Substitutions in an antibody Fv against Serratia DNA polymerase II

The target is DNA polymerase II from Serratia, possibly a single domain of it: MSFNLANKTKEEMDKIYVDKEAAGVAFKERYYQPVIAEQVAASQPPHLQDYFFERLKVHRAYSKTLGRIAPPQEERK

The starting antibody Fv, with VH and VL each numbered sequentially, is: VH: QVQLKESGPGLVAPSQSLSITCTVSGFSLTSYRVNWIRQPPGKGLEWLGMIRAGGTTRYNSALKSRLSITKDNSKSQVFLKMNSLQTDDTARYYCARGGPPKKGDKAFDYWGQGTLVTVSA VL: DIQMTQTTSSLSASLGDRVTISCRASHDIDDDLNWYQQKPDGTLKLLIYYADDLESGVPSRFSGSGSGTDYSLTISNLEQEDVATYFCQQGYSSQLTFGGGTKLEIK

Predicted complex (target, then binder):
Amino acid sequence: MSFNLANKTKEEMDKIYVDKEAAGVAFKERYYQPVIAEQVAASQPPHLQDYFFERLKVHRAYSKTLGRIAPPQEERK
Amino acid sequence: QVQLKESGPGLVAPSQSLSITCTVSGFSLTSYRVNWIRQPPGKGLEWLGMIRAGGTTRYNSALKSRLSITKDNSKSQVFLKMNSLQTDDTARYYCARGGPPKKGDKAFDYWGQGTLVTVSA
Amino acid sequence: DIQMTQTTSSLSASLGDRVTISCRASHDIDDDLNWYQQKPDGTLKLLIYYADDLESGVPSRFSGSGSGTDYSLTISNLEQEDVATYFCQQGYSSQLTFGGGTKLEIK
Repeated sequence: MSFNLANKTKEEMDKIYVDKEAAGVAFKERYYQPVIAEQVAASQPPHLQDYFFERLKVHRAYSKTLGRIAPPQEERK
Repeated sequence: QVQLKESGPGLVAPSQSLSITCTVSGFSLTSYRVNWIRQPPGKGLEWLGMIRAGGTTRYNSALKSRLSITKDNSKSQVFLKMNSLQTDDTARYYCARGGPPKKGDKAFDYWGQGTLVTVSA
Repeated sequence: DIQMTQTTSSLSASLGDRVTISCRASHDIDDDLNWYQQKPDGTLKLLIYYADDLESGVPSRFSGSGSGTDYSLTISNLEQEDVATYFCQQGYSSQLTFGGGTKLEIK
């Protein structure tokens, strides 16, 4: 039995992608970049949207532990 | 201006079905989730369920078998249906918007005025 | 399900007072606790989210505190417009639940 990445199921790969997308939302929120979590969730497979929000909660909580970042003043350059 | 407004039947007989419409303005149903909450007279608040921007739903597990939440994004309307009404389903029914992304997705930042539904023989 | 308990159902205080409303969760909810104000006409508004973050447009005399299972809403310098019922609500579980409410009246 192989344990390398080439043997991951489609469902396992989809969950990894969804988790990365949730992490991306938390990152953009922390850096005050444009993002709407509900729209990102809507682009995920329907059966993984609950999982998306579970992961987003984890990534948001981690982001809070990293301290506050001041809003940028020059995002339109 | 973000607004939500419930429209329901007022009076319903026991064993019938309840249908309530939440009409929203000032935001898109493709960007925010909407929740349903009820409050029996003189009592507290009970969460019923919600529908996400993408259309998936979650329900209060105690009521799940009787509830259906749907929406029409183009009409800015969210629909609550509840089957097999009994007198203890008498309550004020509210719709409420899920909070913006940085407040988490489970705070209710804008509420409708609520609509009273009385279940009486 | 996570039970939310507000042991004080009714509270009476004077204008200018500092009042504290308590909320206890049956399980640790990791600061995922919101506070709402319900005016006598039934209208509801969010006051505090994530235990201590003040909602935009809410007066700074409102503040939230707590962690784990124990949370509080504090209203400093009580005003007549604060006559309302206050509800806590947890967002930690996928099954959202509210406290029973605390009705605040002014003497």

Every structure and binding outcome here is a computed prediction, with no experimental measurement behind it.

Assuming the VH R33F mutant were built, would it beat the starting design at binding the target? Probably not; it is predicted to fall short. The substitution trades a positive charge in CDR-H1 for an aromatic ring. Neither design can be placed reliably on the target, so no contact explains the loss. The starting design remains our template, the best design so far, on which the next mutant is built.

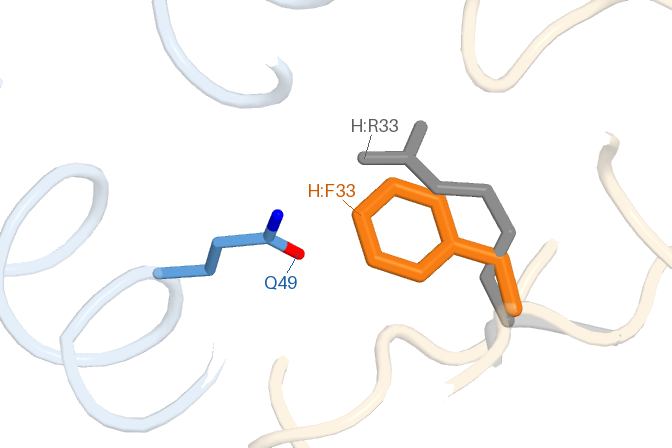
VH R33F near target Q49, with the old binder laid onto the new pose, the old side chain in gray, the new in orange and target residues in blue. Dashes in these pictures mark polar contacts in a single prediction; the text follows the consensus of the predictions, so the two can differ.

VH D105R: keep or toss, as far as binding goes? Toss; predicted binding worsens. This reverses a charge in CDR-H3, replacing a short acidic side chain with a long basic one. The binding mode is uncertain both before and after, so we cannot yet say what the arginine would face.

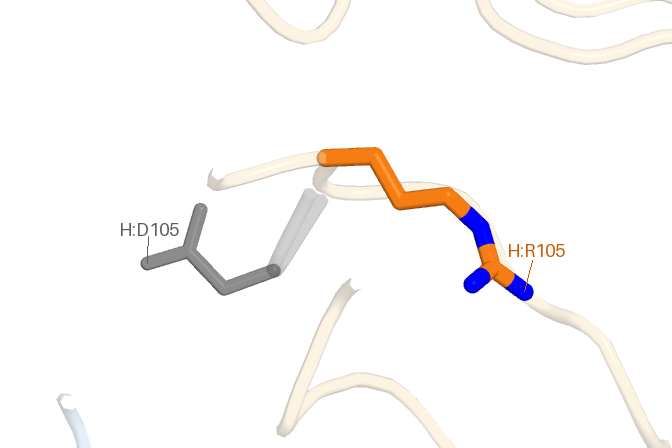
VH D105R, with the old binder laid onto the new pose and no target residue near enough to draw.

True or false: with VL Y92N, the antibody no longer binds as well as the template? False; it is predicted to bind better. With tyrosine at this CDR-L3 position the antibody had no dependable placement, whereas now it settles onto the target, and the asparagine hydrogen-bonds to target K57. A small amide that accepts a hydrogen bond plausibly fits beside that lysine better than a bulky ring does. This mutant becomes the template.

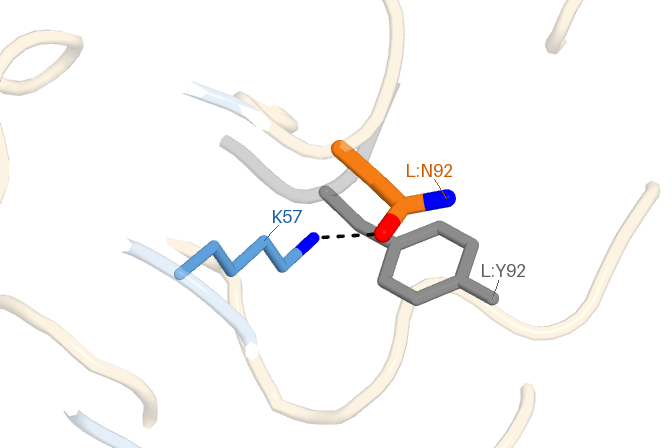
VL Y92N beside target K57.

Could you tell me whether VH R52T is likely to hurt the interaction? Yes, it is expected to hurt badly. In the template, this CDR-H2 arginine forms a salt bridge with target D50 and lies against target Q49 and F53. Threonine has neither the charge nor the reach to do the same, which may be why the mutant has no well-defined binding mode. The arginine stays.

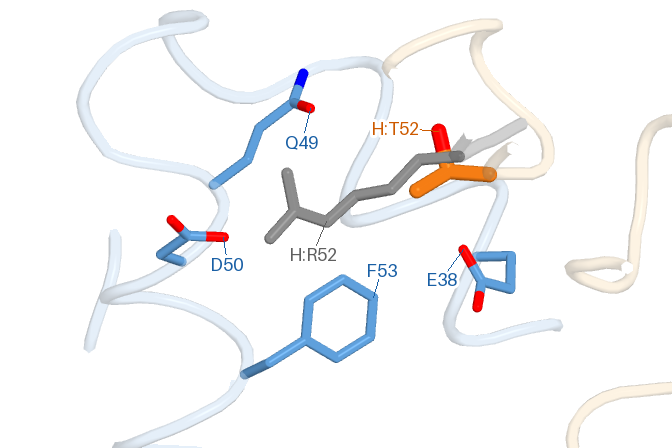
VH R52T among target E38, Q49, D50 and F53.

Suppose we built VH R52P together with VL D32V: would that outdo the template? Very unlikely; its predicted binding falls far short. Besides the link from VH R52 to target D50, we give up a salt bridge from VL D32, in CDR-L1, to target K57, and the complex can no longer be modelled with confidence. Both replacements are uncharged, and proline may also distort its loop, but we cannot divide the blame between them.

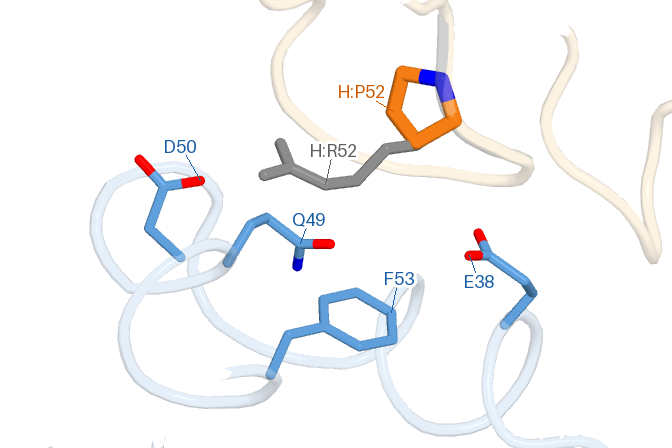
VH R52P near target E38, Q49, D50 and F53, with the mutant laid onto the template's pose.

VH R52H with VH A53V: keep the pair or toss it? Toss; modelled binding is much worse. The template's VH A53 rests against target E38 and hydrogen-bonds to it through the backbone, while the mutant finds no reliable placement. Valine may crowd that spot, though it is not tested alone. Histidine is shorter than arginine and mostly neutral, so losing the salt bridge to target D50 could be explanation enough, as with threonine and proline.

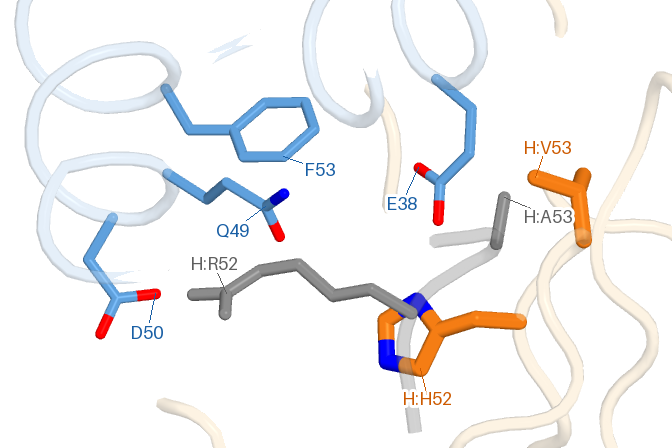
VH R52H and VH A53V with target E38, Q49, D50 and F53.

True or false: VH G54L leaves the antibody binding less well than the template? True, and by a wide predicted margin. This CDR-H2 glycine only grazes target A42, yet with leucine the docking becomes uncertain. There may be no room for a large side chain, or the loop may need a backbone shape that glycine adopts easily. A light contact need not mean there is space to fill.

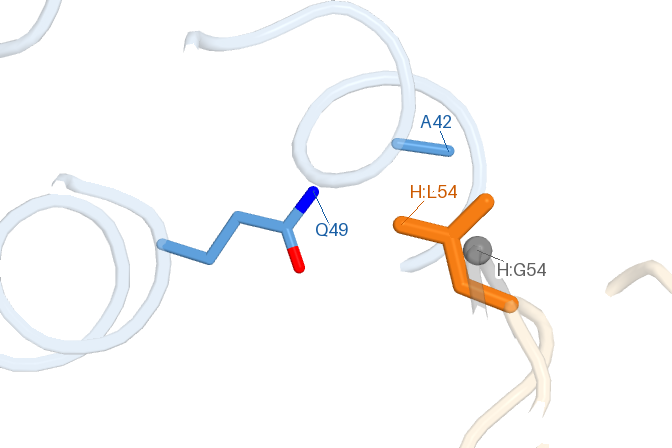
VH G54L near target A42 and Q49.

Would you expect VH D105E to hurt the interaction? No, it should help, with a large gain in predicted binding. Aspartate and glutamate both sit against target F53 and form a salt bridge with target R60. The differences appear elsewhere: the VH T30 backbone gains a hydrogen bond to target Q39 and VH T56 gains one to target Q49, while those from VH S31 to target Q39 and from the VH A53 backbone to target E38 disappear.

Perhaps the extra methylene preserves the salt bridge while letting the loops seat more comfortably. A partnership with target R60 would also fit the earlier setback with arginine at this position. We carry VH D105E forward in the template.

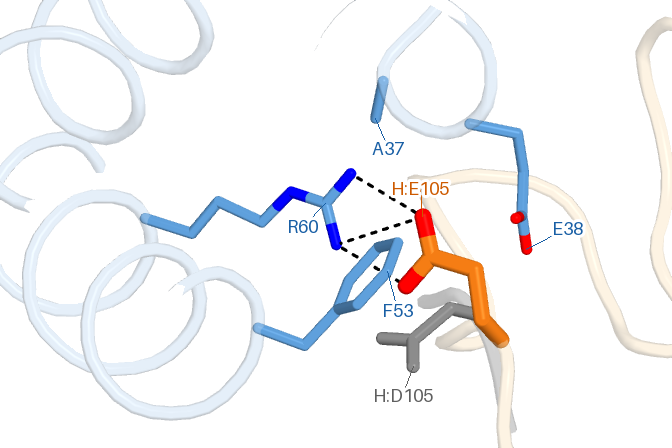
VH D105E among target A37, E38, F53 and R60.

If the VH R58K mutant were made, would it bind better than this template? Probably not; it is computed to bind less well. Both side chains form a salt bridge from CDR-H2 to target D50, so the contacts do not explain the difference. Arginine's broad guanidinium group may offer better hydrogen-bond geometry than lysine's amine.

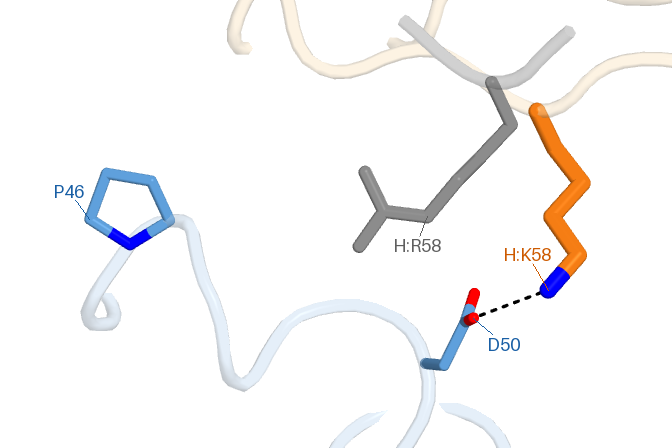
VH R58K near target P46 and D50.

VH S31R plus VH R33Y: do we keep them or toss them? Toss; predicted binding drops sharply. In the template's CDR-H1, the serine merely brushes target I36, E38 and Q39, but the arginine presses against target E38 and forms a salt bridge with it. The mutant has no trustworthy binding mode. Losing that charge pair is a likely cause, especially as phenylalanine also fared worse than arginine there, although the bulky newcomer at VH position 31 may contribute.

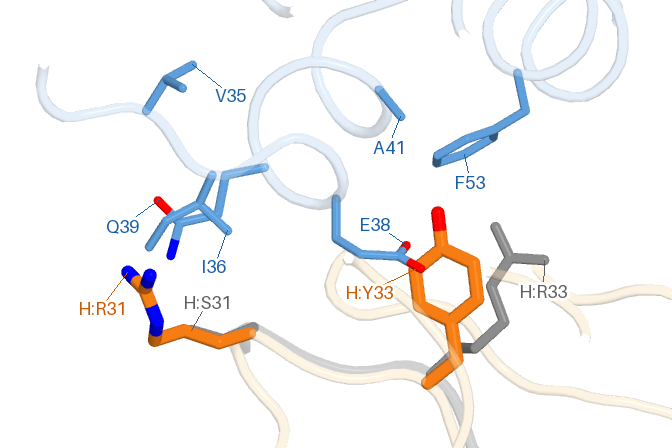
VH R33Y and VH S31R near target I36, E38, Q39 and F53, with the mutant laid onto the template's pose.

True or false: with VH P101K, binding no longer matches the template's? True; it is predicted to be weaker. The CDR-H3 proline leans on target E29, and you might expect lysine to pair with that acid, but it makes no lasting contact with the target. The hydrogen bonds from VH S31 to target Q39 and from the VH A53 backbone to target E38 return, while VH T30 loses its bond to target Q39. Proline's packing or stiffness may be worth more here than an unpaired charge.

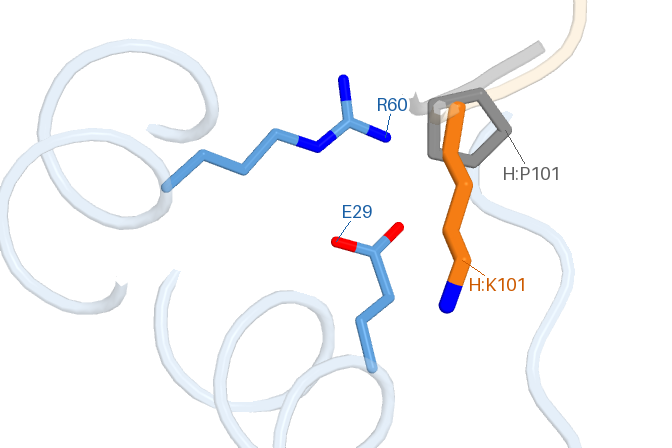
VH P101K with target E29 and R60.

Can you say whether VH T56K combined with VL D32V is likely to harm binding? Yes, the predicted harm is severe. VH T56, in CDR-H2, nestles against target P46 and Q49 and hydrogen-bonds to the latter, while VL D32 lies along target K57 and pairs with its charge. After the substitutions, no convincing complex emerges. Lysine may be too long for the threonine's place, and valine cannot form a salt bridge, so either could be responsible.

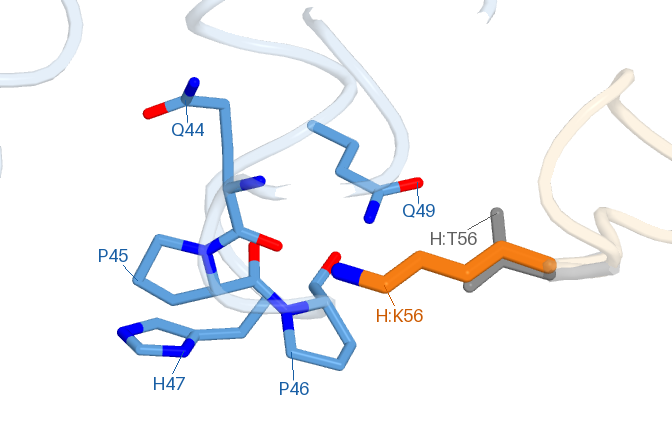
VH T56K near target P45, P46, H47 and Q49, with the mutant laid onto the template's pose.

Assuming we built VH P100S with VL S94N, would that mutant beat the template? Most likely, yes; modelled binding improves. In CDR-L3, serine hardly reached target D50, whereas asparagine sits against it and forms a hydrogen bond. At VH position 100, in CDR-H3, neither proline nor serine touches the target consistently. Elsewhere, VL D53 in CDR-L2 gains a salt bridge with target K64, and VH P101 loses its packing against target E29.

The longer reach of the amide is a tempting explanation, but removing a proline could also let CDR-H3 adjust, and neither substitution is tested alone. Both go into the template.

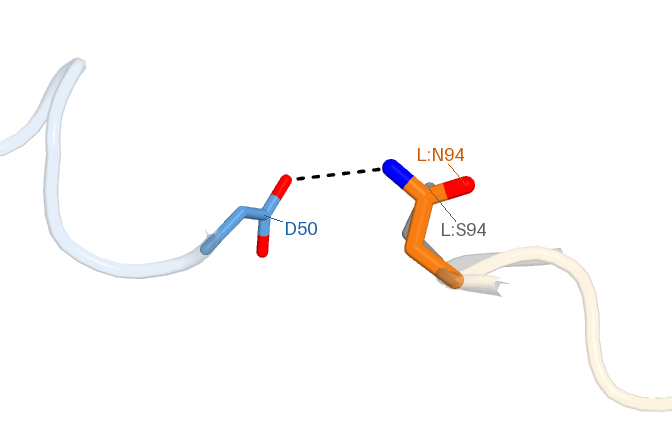
VL S94N beside target D50.

VH Y32K with VL D32F: keep or toss? Toss; computed binding is far poorer. VH Y32, in CDR-H1, only skims target E38, while VL D32 holds target K57 through packing and a salt bridge. The mutant cannot be positioned with any certainty. Every mutant that removes this aspartate has fared much worse, which suggests that its charge matters, though each also carries another substitution.

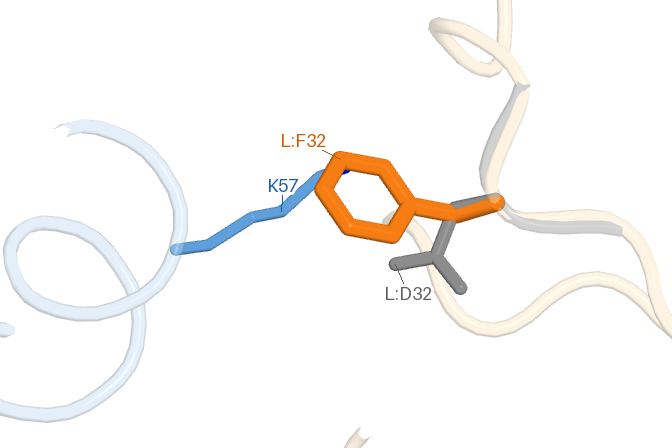
VL D32F beside target K57, with the mutant laid onto the template's pose.

True or false: VH T56P weakens binding relative to the template? True, and the predicted loss is large. Threonine hydrogen-bonds to target Q49, which proline scarcely contacts. The hydrogen bonds from VH T30 to target Q39 and from VL N94 to target D50 also go, as does the packing of VL D32 against target K57. In exchange, VH S31 bonds to target Q39, VH R52 meets target F53 and VL Y50 meets target K64. Proline lacks a hydroxyl and constrains the backbone, so it may both break the local bond and shift the whole fit. The template stands.

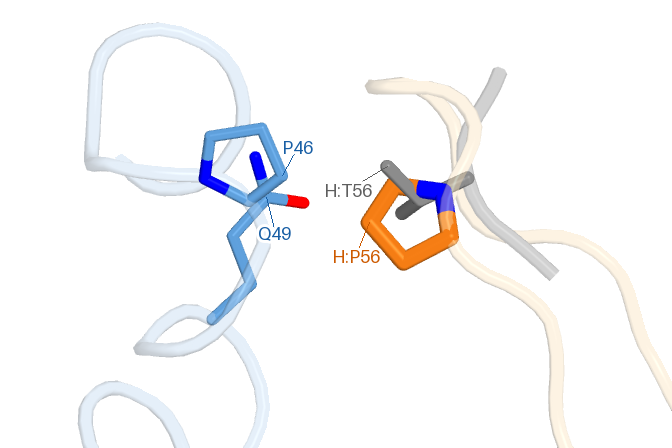
VH T56P near target P46 and Q49.

The best design overall carries VL Y92N, VH D105E, VH P100S and VL S94N, has a confidently modelled interface, and is predicted to bind far better than the start: VH: QVQLKESGPGLVAPSQSLSITCTVSGFSLTSYRVNWIRQPPGKGLEWLGMIRAGGTTRYNSALKSRLSITKDNSKSQVFLKMNSLQTDDTARYYCARGGSPKKGEKAFDYWGQGTLVTVSA VL: DIQMTQTTSSLSASLGDRVTISCRASHDIDDDLNWYQQKPDGTLKLLIYYADDLESGVPSRFSGSGSGTDYSLTISNLEQEDVATYFCQQGNSNQLTFGGGTKLEIK

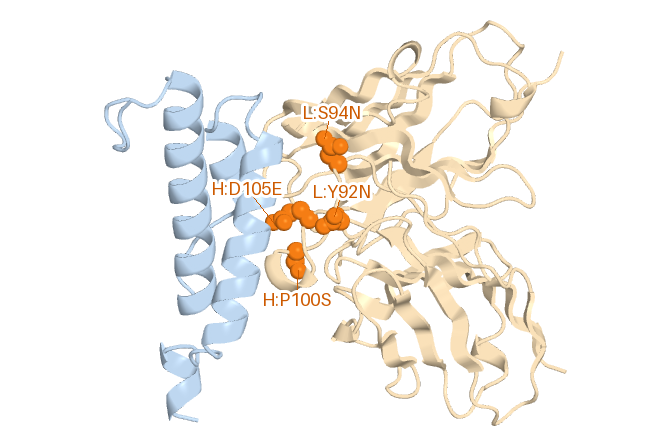
The whole final complex, with the target in pale blue, the binder in pale orange and the side chains that differ from the start as orange spheres.

So what does this target want from a binder? The predictions favor matching the charges on its helices with side chains of the appropriate length. Its acids are met by arginines, with VH R33 at target E38, and VH R52 and R58 at target D50. Its bases are met by acids, with VL D32 at target K57, VL D53 at target K64 and VH E105 at target R60. That glutamate, which also rests against target E38 and F53, is strongly preferred to aspartate.

Around these charges, the predictions favor compact residues that form hydrogen bonds: VL N92 to target K57, VH T56 to target Q49 and, in company with VH S100, VL N94 to target D50. The backbones of VH T30 and A53 bond to target Q39 and E38 respectively in the final model.

They argue against aromatic rings in place of VH R33, shorter neutral residues at VH position 52, bulk at VH position 54, proline at VH position 56, and a positive charge at VH position 101 or 105. Even lysine for VH R58 lowers predicted binding, so a matching charge appears to need a matching shape as well.